Q: How can a binder cover exposed aromatic rings while also satisfying the acidic side chains and backbone groups among them? That is the problem at this site on a cyclophilin-like domain-containing protein from Bacillota.

The target sequence is: MKIRVTNNDLTIDYELNDSSAAKDLFSQLPITTEIKNYSDDEKIFYPKELDTSSTPSANAQAGDLGYFAPWGDVVLYYKDFGSYPGLYVLGKVINGKDNIEKLSGQVTISKLD

The starting nanobody is: QVKLQQSGGGLVQPGGSLRLSCAASESVFSLSVAGWYRQAPGNQRELVATINVAGYTDYADSVKGRFTISRDNAKNTVYLQMNNLEPGDTAVYYCNLEYYDRRAPPEDYWGQGTQVTVSS

Backbone model:
Amino acid sequence: MKIRVTNNDLTIDYELNDSSAAKDLFSQLPITTEIKNYSDDEKIFYPKELDTSSTPSANAQAGDLGYFAPWGDVVLYYKDFGSYPGLYVLGKVINGKDNIEKLSGQVTISKLD
Amino acid sequence: QVKLQQSGGGLVQPGGSLRLSCAASESVFSLSVAGWYRQAPGNQRELVATINVAGYTDYADSVKGRFTISRDNAKNTVYLQMNNLEPGDTAVYYCNLEYYDRRAPPEDYWGQGTQVTVSS
């Protein structure tokens, strides 16, 4: 499962893992939403609820796509973070890693192929 | 100091309804998972319902379809609407906030408890 995040200026592509939460995210696409910042290491957006029942815990590194179940946000990491209770991993960046930190405004998240 | 103030319990007949409220004294509420737990005499405290920051809920099987958890972030308040109450719902009900900031270990805050008694 591959996805694209774009604001029509910058593009980032991710490969999702085969987890329950990654499948739920994929099933909700396309999503149009505002990308938000959290701290100096994360870009975030809020999907509809993801089922984490078979989803691996994260050890988040720059380029990882995460999900924080307590807040319900998907996280685009552009710096290393690590592990935290309730943080899951959904996938990894395959193109556009350097665009993550620059990403802002309204984005579209869509299926690739 | 985070303080949780509960209200709403009492005595009700079987089939009746009650609404519990729990208000936080500080703004940590908006980053917390809120929940309701209950403890009957001689039993361990058990989970009743949770609601995360995005509003996603989870319920114990024993209360599904009868109880509804909700939150109002502007008022820092979590609610438990309890319908079709049964004698087995008799317990002290506690609200809980599990606070997250993603930079420190999660912290739990507990309300003082509210008695709910279901009796004919």

A: It has to balance nonpolar contact against the cost of taking polar groups out of water. All structures and binding verdicts here are predictions, unsupported by any experiment. Numbering runs sequentially along each chain and follows no antibody scheme. Each round starts from the best design so far and is compared with it.

Q: The first round is Y100G/D101P, in the binder's CDR3. What happens?

A: This is expected to be a far weaker binder. Tyr100 lies against the target's Phe68, Pro70, Trp71 and Tyr84, a patch that glycine hardly reaches. Pro101 keeps the backbone hydrogen bond to target Tyr38, so the missing ring is the likelier cause, though both swaps could alter the loop.

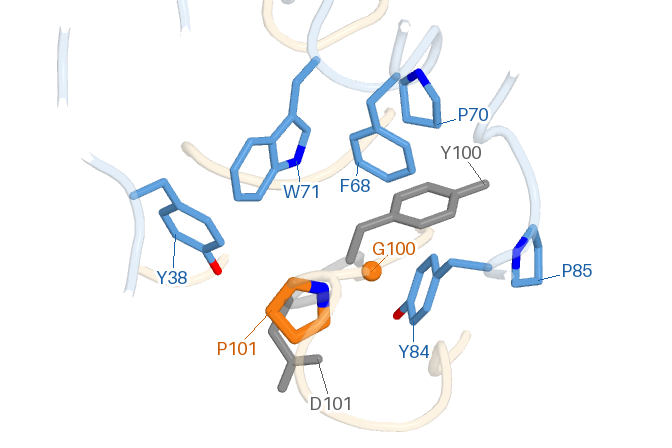
Y100G/D101P near target Tyr38, Phe68, Trp71 and Tyr84, with old side chains gray, new ones orange and target residues blue. Each close-up shows one of several predicted models, with close polar atoms joined by dashes; only those that persist from model to model count as bonds in the text.

Q: What about Y56F, in CDR2?

A: It is expected to be a stronger binder, and Phe56 is carried forward. Removing the hydroxyl ends hydrogen bonding to the backbone of target Pro47 and Glu49, but the ring still rests against Lys48 and Glu49. Perhaps those bonds do not repay the cost of stripping water from the hydroxyl.

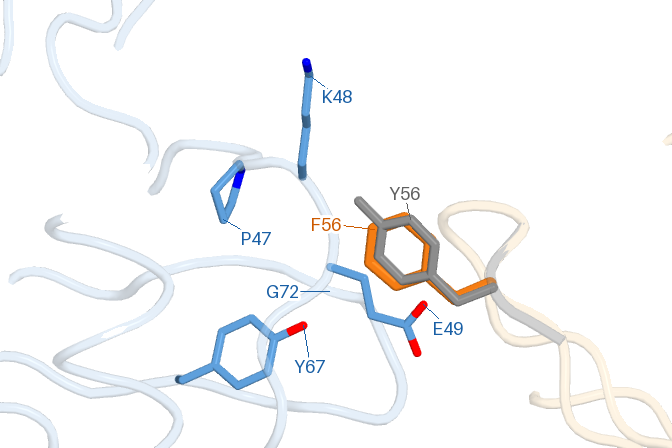
Y56F beside target Pro47, Lys48 and Glu49.

Q: And A54D, in the same loop?

A: A weaker binder is expected, so Ala54 stays. Alanine grazes target Trp71 and Gly72, and aspartate adds only faint contact with Tyr46 and Pro47. It probably brings a charge to the interface without finding a partner.

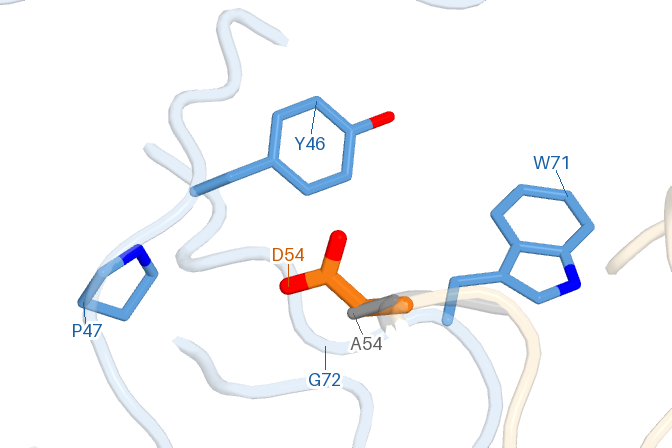
A54D near target Tyr46, Pro47, Trp71 and Gly72.

Q: How does N52Y/Y100F fare, spanning CDR2 and CDR3?

A: The pair is expected to give a much weaker binder. Tyr52 still meets target Pro70 but loses asparagine's hydrogen bond to the Ala69 backbone. Phe100 keeps the tyrosine's contacts, and binder Ala54 gains a backbone bond to target Trp71. That points toward position 52, without clearing Y100F.

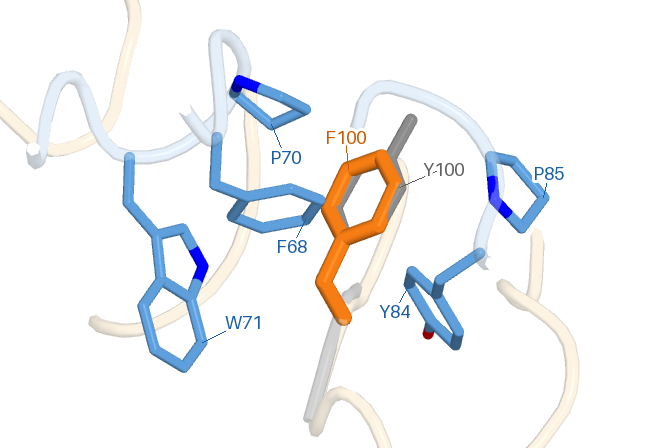
Y100F against target Phe68, Pro70, Trp71 and Tyr84.

Q: What comes of A54S/R102K, in those same loops?

A: This is expected to be a stronger binder and becomes the best design so far. Ser54 hydrogen-bonds to the target's Trp71 backbone through both its hydroxyl and its own backbone. Lys102 lacks arginine's close fit against target Tyr84, but keeps the backbone bond to it and the salt bridges to Glu42 and Asp73. Serine's bonds are a plausible explanation, although neither swap is isolated.

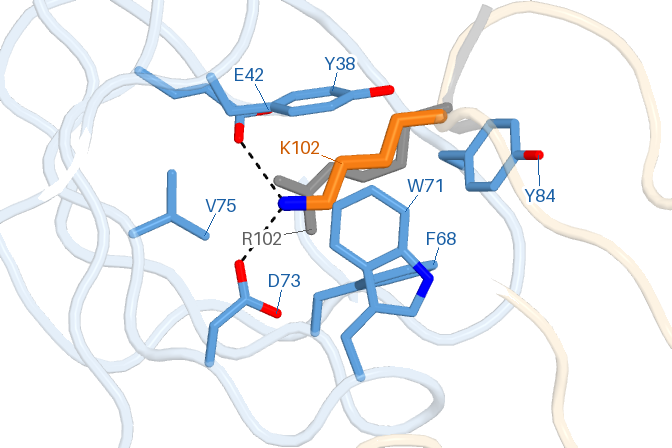
R102K among target Tyr38, Glu42, Trp71 and Asp73.

Q: Suppose CDR1 changes along with CDR3, in L31F/Y100E?

A: Expect a far weaker binder. Phe31 still touches target Trp71 but loses leucine's backbone bond to it. Glu100 gains such a bond, yet gives up target Phe68 and Tyr84, while binder Lys102 loses its salt bridge to target Asp73. A carboxylate seems poorly suited to this aromatic patch.

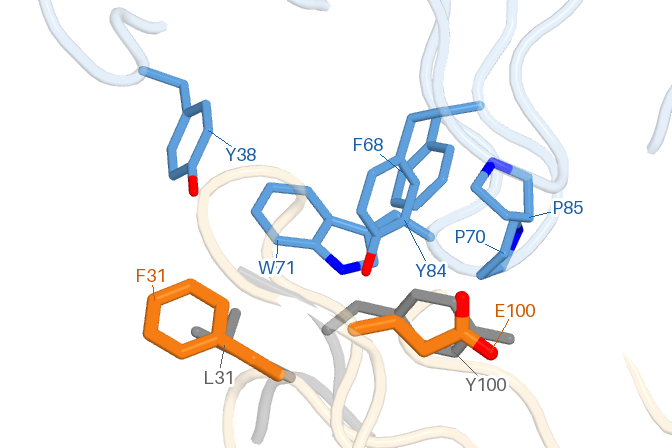
L31F/Y100E with target Phe68, Pro70, Trp71 and Tyr84.

Q: What does F56L/D101G do?

A: It is expected to make a much weaker binder. Leu56 reaches target Glu49 but no longer Lys48, and Gly101 loses the backbone bond to target Tyr38. The link from binder Lys102 to target Asp73 also goes, possibly because glycine loosens CDR3.

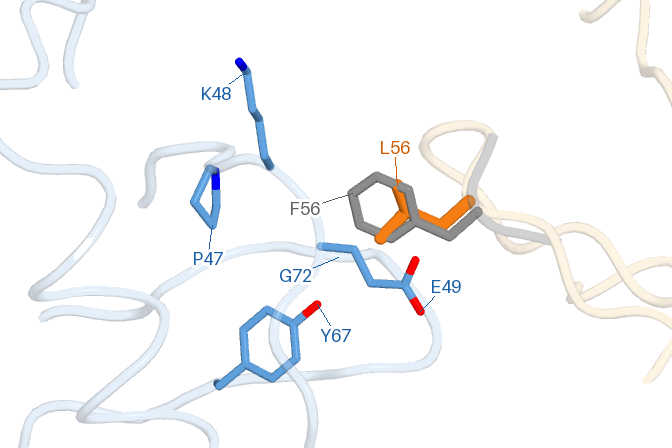
F56L beside target Lys48 and Glu49.

Q: And D58K/R103K, in CDR2 and CDR3?

A: The result is expected to be a stronger binder, and both lysines are kept. The contacts do not readily explain it. Position 58 has no lasting target contact either way, and Lys103 gives up arginine's hydrogen bond to target Ser39 and salt bridge to Asp41. The visible gain is that binder Lys102 settles against target Glu42.

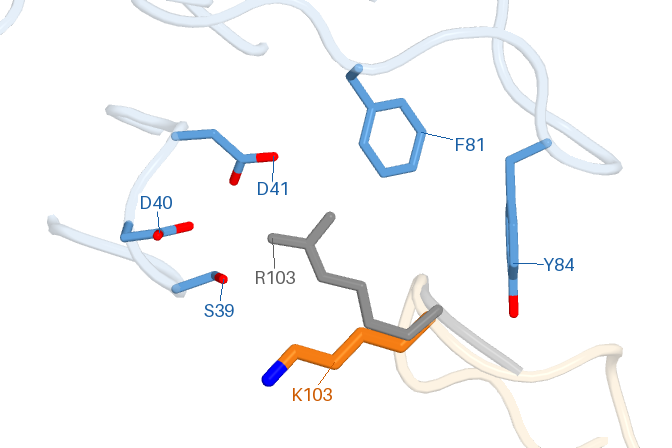
R103K near target Ser39, Asp41 and Tyr84.

Q: Where does F56P/D101S lead?

A: To what is expected to be a far weaker binder. Pro56 loses contact with target Lys48, and binder Leu31 loses its backbone bond to target Trp71. Ser101 preserves the bond to target Tyr38, so suspicion falls more on proline, which removes the aromatic ring and constrains CDR2.

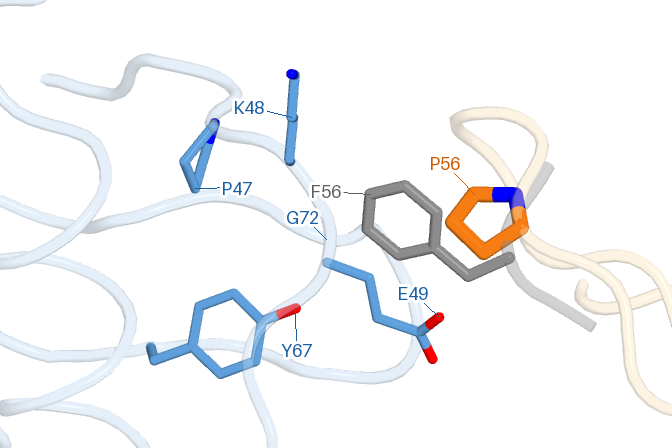
F56P next to target Lys48 and Glu49.

Q: What if S54A/K102R restores those starting residues?

A: That is expected to be a weaker binder. Ala54 loses the hydrogen bonds to target Trp71, while Arg102 keeps the salt bridges and again leans on target Tyr84. This fits a useful role for serine, though the same positions have again changed together.

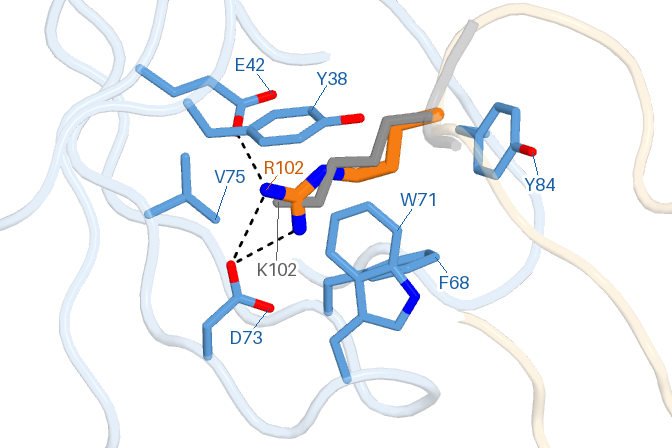
K102R among target Glu42, Asp73 and Tyr84.

Q: And F56H/K102R?

A: Here too a weaker binder is expected. Arginine holds the same salt bridges, but the smaller, more polar His56 loses target Lys48. Binder Ser54 also loses its backbone-to-backbone bond with target Trp71, suggesting that CDR2 sits less snugly.

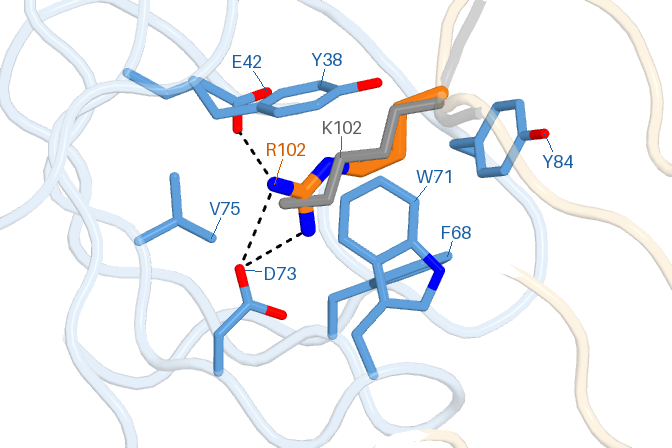
K102R with target Tyr38, Glu42, Trp71 and Asp73.

Q: How about F56P/Y100L?

A: This design is expected to be a much weaker binder. Pro56 again falls short of target Lys48. Leu100 retains contact with target Phe68, Pro70 and Tyr84 and adds a backbone bond to Trp71. Proline may be the main cost, but leucine is not tested alone.

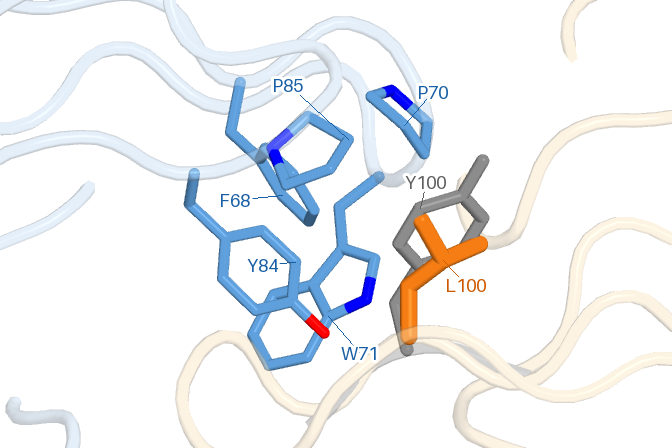
Y100L against target Phe68, Pro70 and Tyr84.

Q: What follows from Y100F/K102N?

A: The expectation is a weaker binder. Phe100 still covers the aromatic patch. The short, neutral Asn102 hydrogen-bonds to target Glu42 but forfeits the salt bridges and contact with Phe68 and Trp71, which suggests that reach and charge matter here.

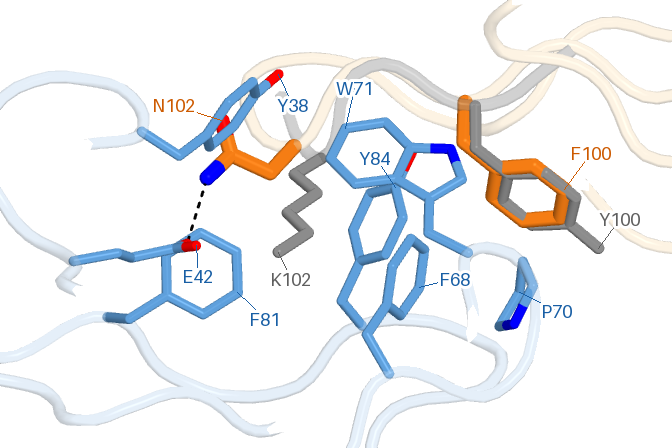
Y100F/K102N near target Tyr38, Glu42, Phe68 and Phe81.

Q: And V33F/K102M, in CDR1 and CDR3?

A: It is expected to be a far weaker binder. Phe33 touches target Pro70 as valine does. Met102 nestles among the target's aromatic rings but cannot pair with Glu42 or Asp73. Leaving those acids without a countercharge is probably costly, and extra bulk at binder position 33 may contribute.

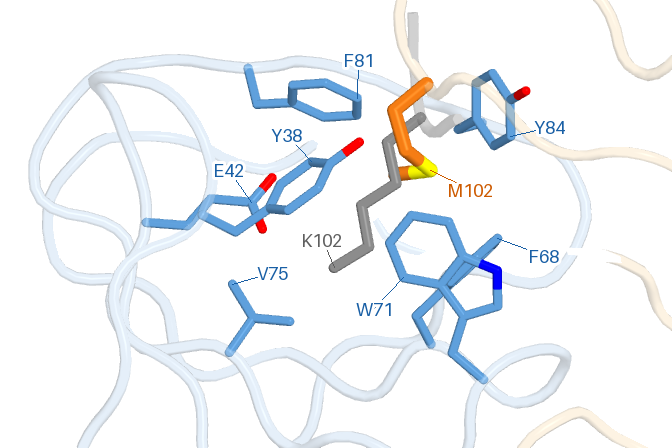
K102M among target Tyr38, Glu42, Phe68 and Trp71.

Q: What is the effect of S54E/K102I?

A: A much weaker binder is expected. Glu54 trades hydrogen bonds with target Trp71 for contact with Tyr46. Ile102 meets the aromatic rings without salt bridges, and binder Asp101 loses its bond to target Tyr38. Added nonpolar contact apparently cannot replace these polar links.

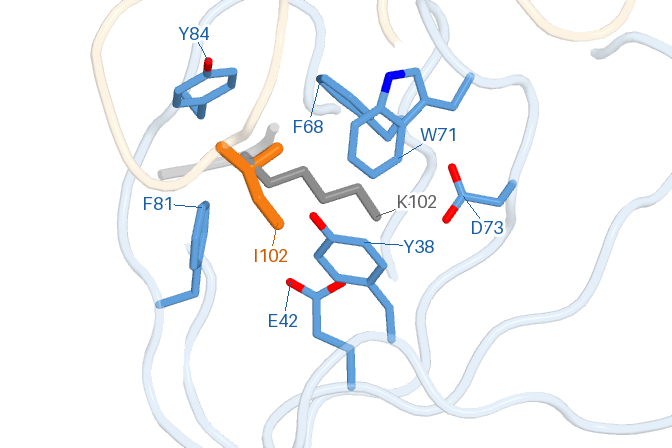
K102I beside target Glu42, Phe68, Asp73 and Phe81.

Q: How does N52S/F56L turn out?

A: It is expected to be a far weaker binder. Ser52 loses the bond to target Ala69 and only brushes Pro70, while Leu56 lets go of target Lys48. New contacts elsewhere, including a salt bridge from binder Lys58 to target Glu49, do not appear to compensate.

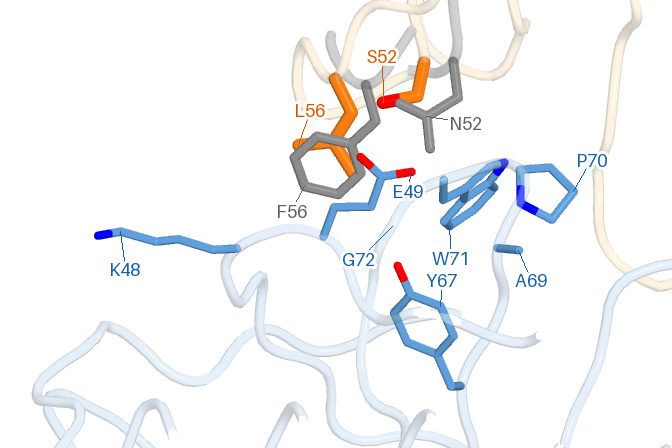
N52S/F56L near target Lys48, Glu49, Ala69 and Pro70.

Q: What about S54A/K58N?

A: This is expected to be a weaker binder, so neither swap is kept. Ala54 again loses the bonds to target Trp71. Asn58 makes no stable target contact, though binder Lys102 sits less closely against target Glu42. Serine's loss is the more direct explanation, but the charge at 58 could matter too.

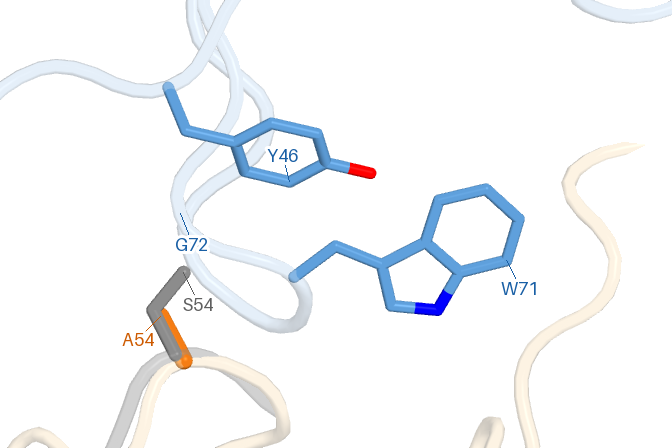
S54A beside target Tyr46, Trp71 and Gly72.

Q: Which design is best overall?

A: The one carrying A54S/Y56F/D58K/R102K/R103K. It is expected to be a far stronger binder than the start, and its interface is predicted with confidence.

Its sequence is: QVKLQQSGGGLVQPGGSLRLSCAASESVFSLSVAGWYRQAPGNQRELVATINVSGFTKYADSVKGRFTISRDNAKNTVYLQMNNLEPGDTAVYYCNLEYYDKKAPPEDYWGQGTQVTVSS

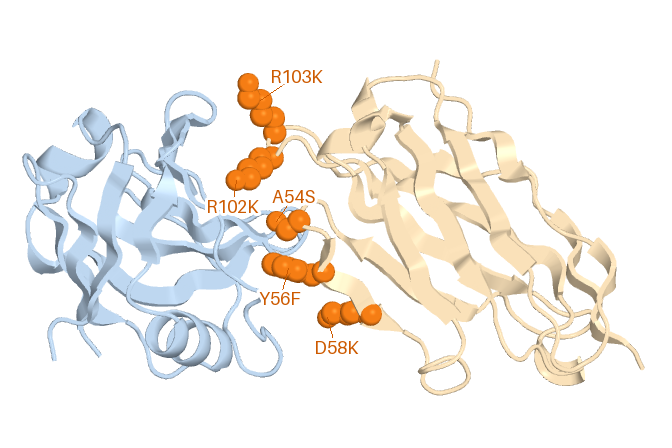
The final complex, with the target pale blue, the binder pale orange and side chains that differ from the start as orange spheres.

Q: So what does this target want from a binder?

A: In CDR3, the predictions favor tyrosine at 100, covering target Phe68, Pro70 and Tyr84. At 102 they favor a long, positive side chain, lysine in the best design, whose hydrocarbon stem passes aromatic rings while its tip pairs with target Glu42 and Asp73.

In CDR2, they favor Asn52 and Ser54, compact neutral residues that hydrogen-bond to the target backbone, and phenylalanine at 56 against target Lys48 and Glu49. Binder Leu31, Val33 and Val53 enclose target Pro70 and Trp71, while backbone bonds from binder Asp101 and Ala104 tie CDR3 to target Tyr38 and Tyr84. The lysines at binder positions 58 and 103 are favored as a pair, for unclear reasons.

The predictions disfavor binders with an acid at 54, a replacement for Asn52, a smaller side chain at 56, no aromatic ring at 100, or no positive charge at 102. Most of these preferences are inferred from paired swaps, since only Y56F and A54D are tested alone.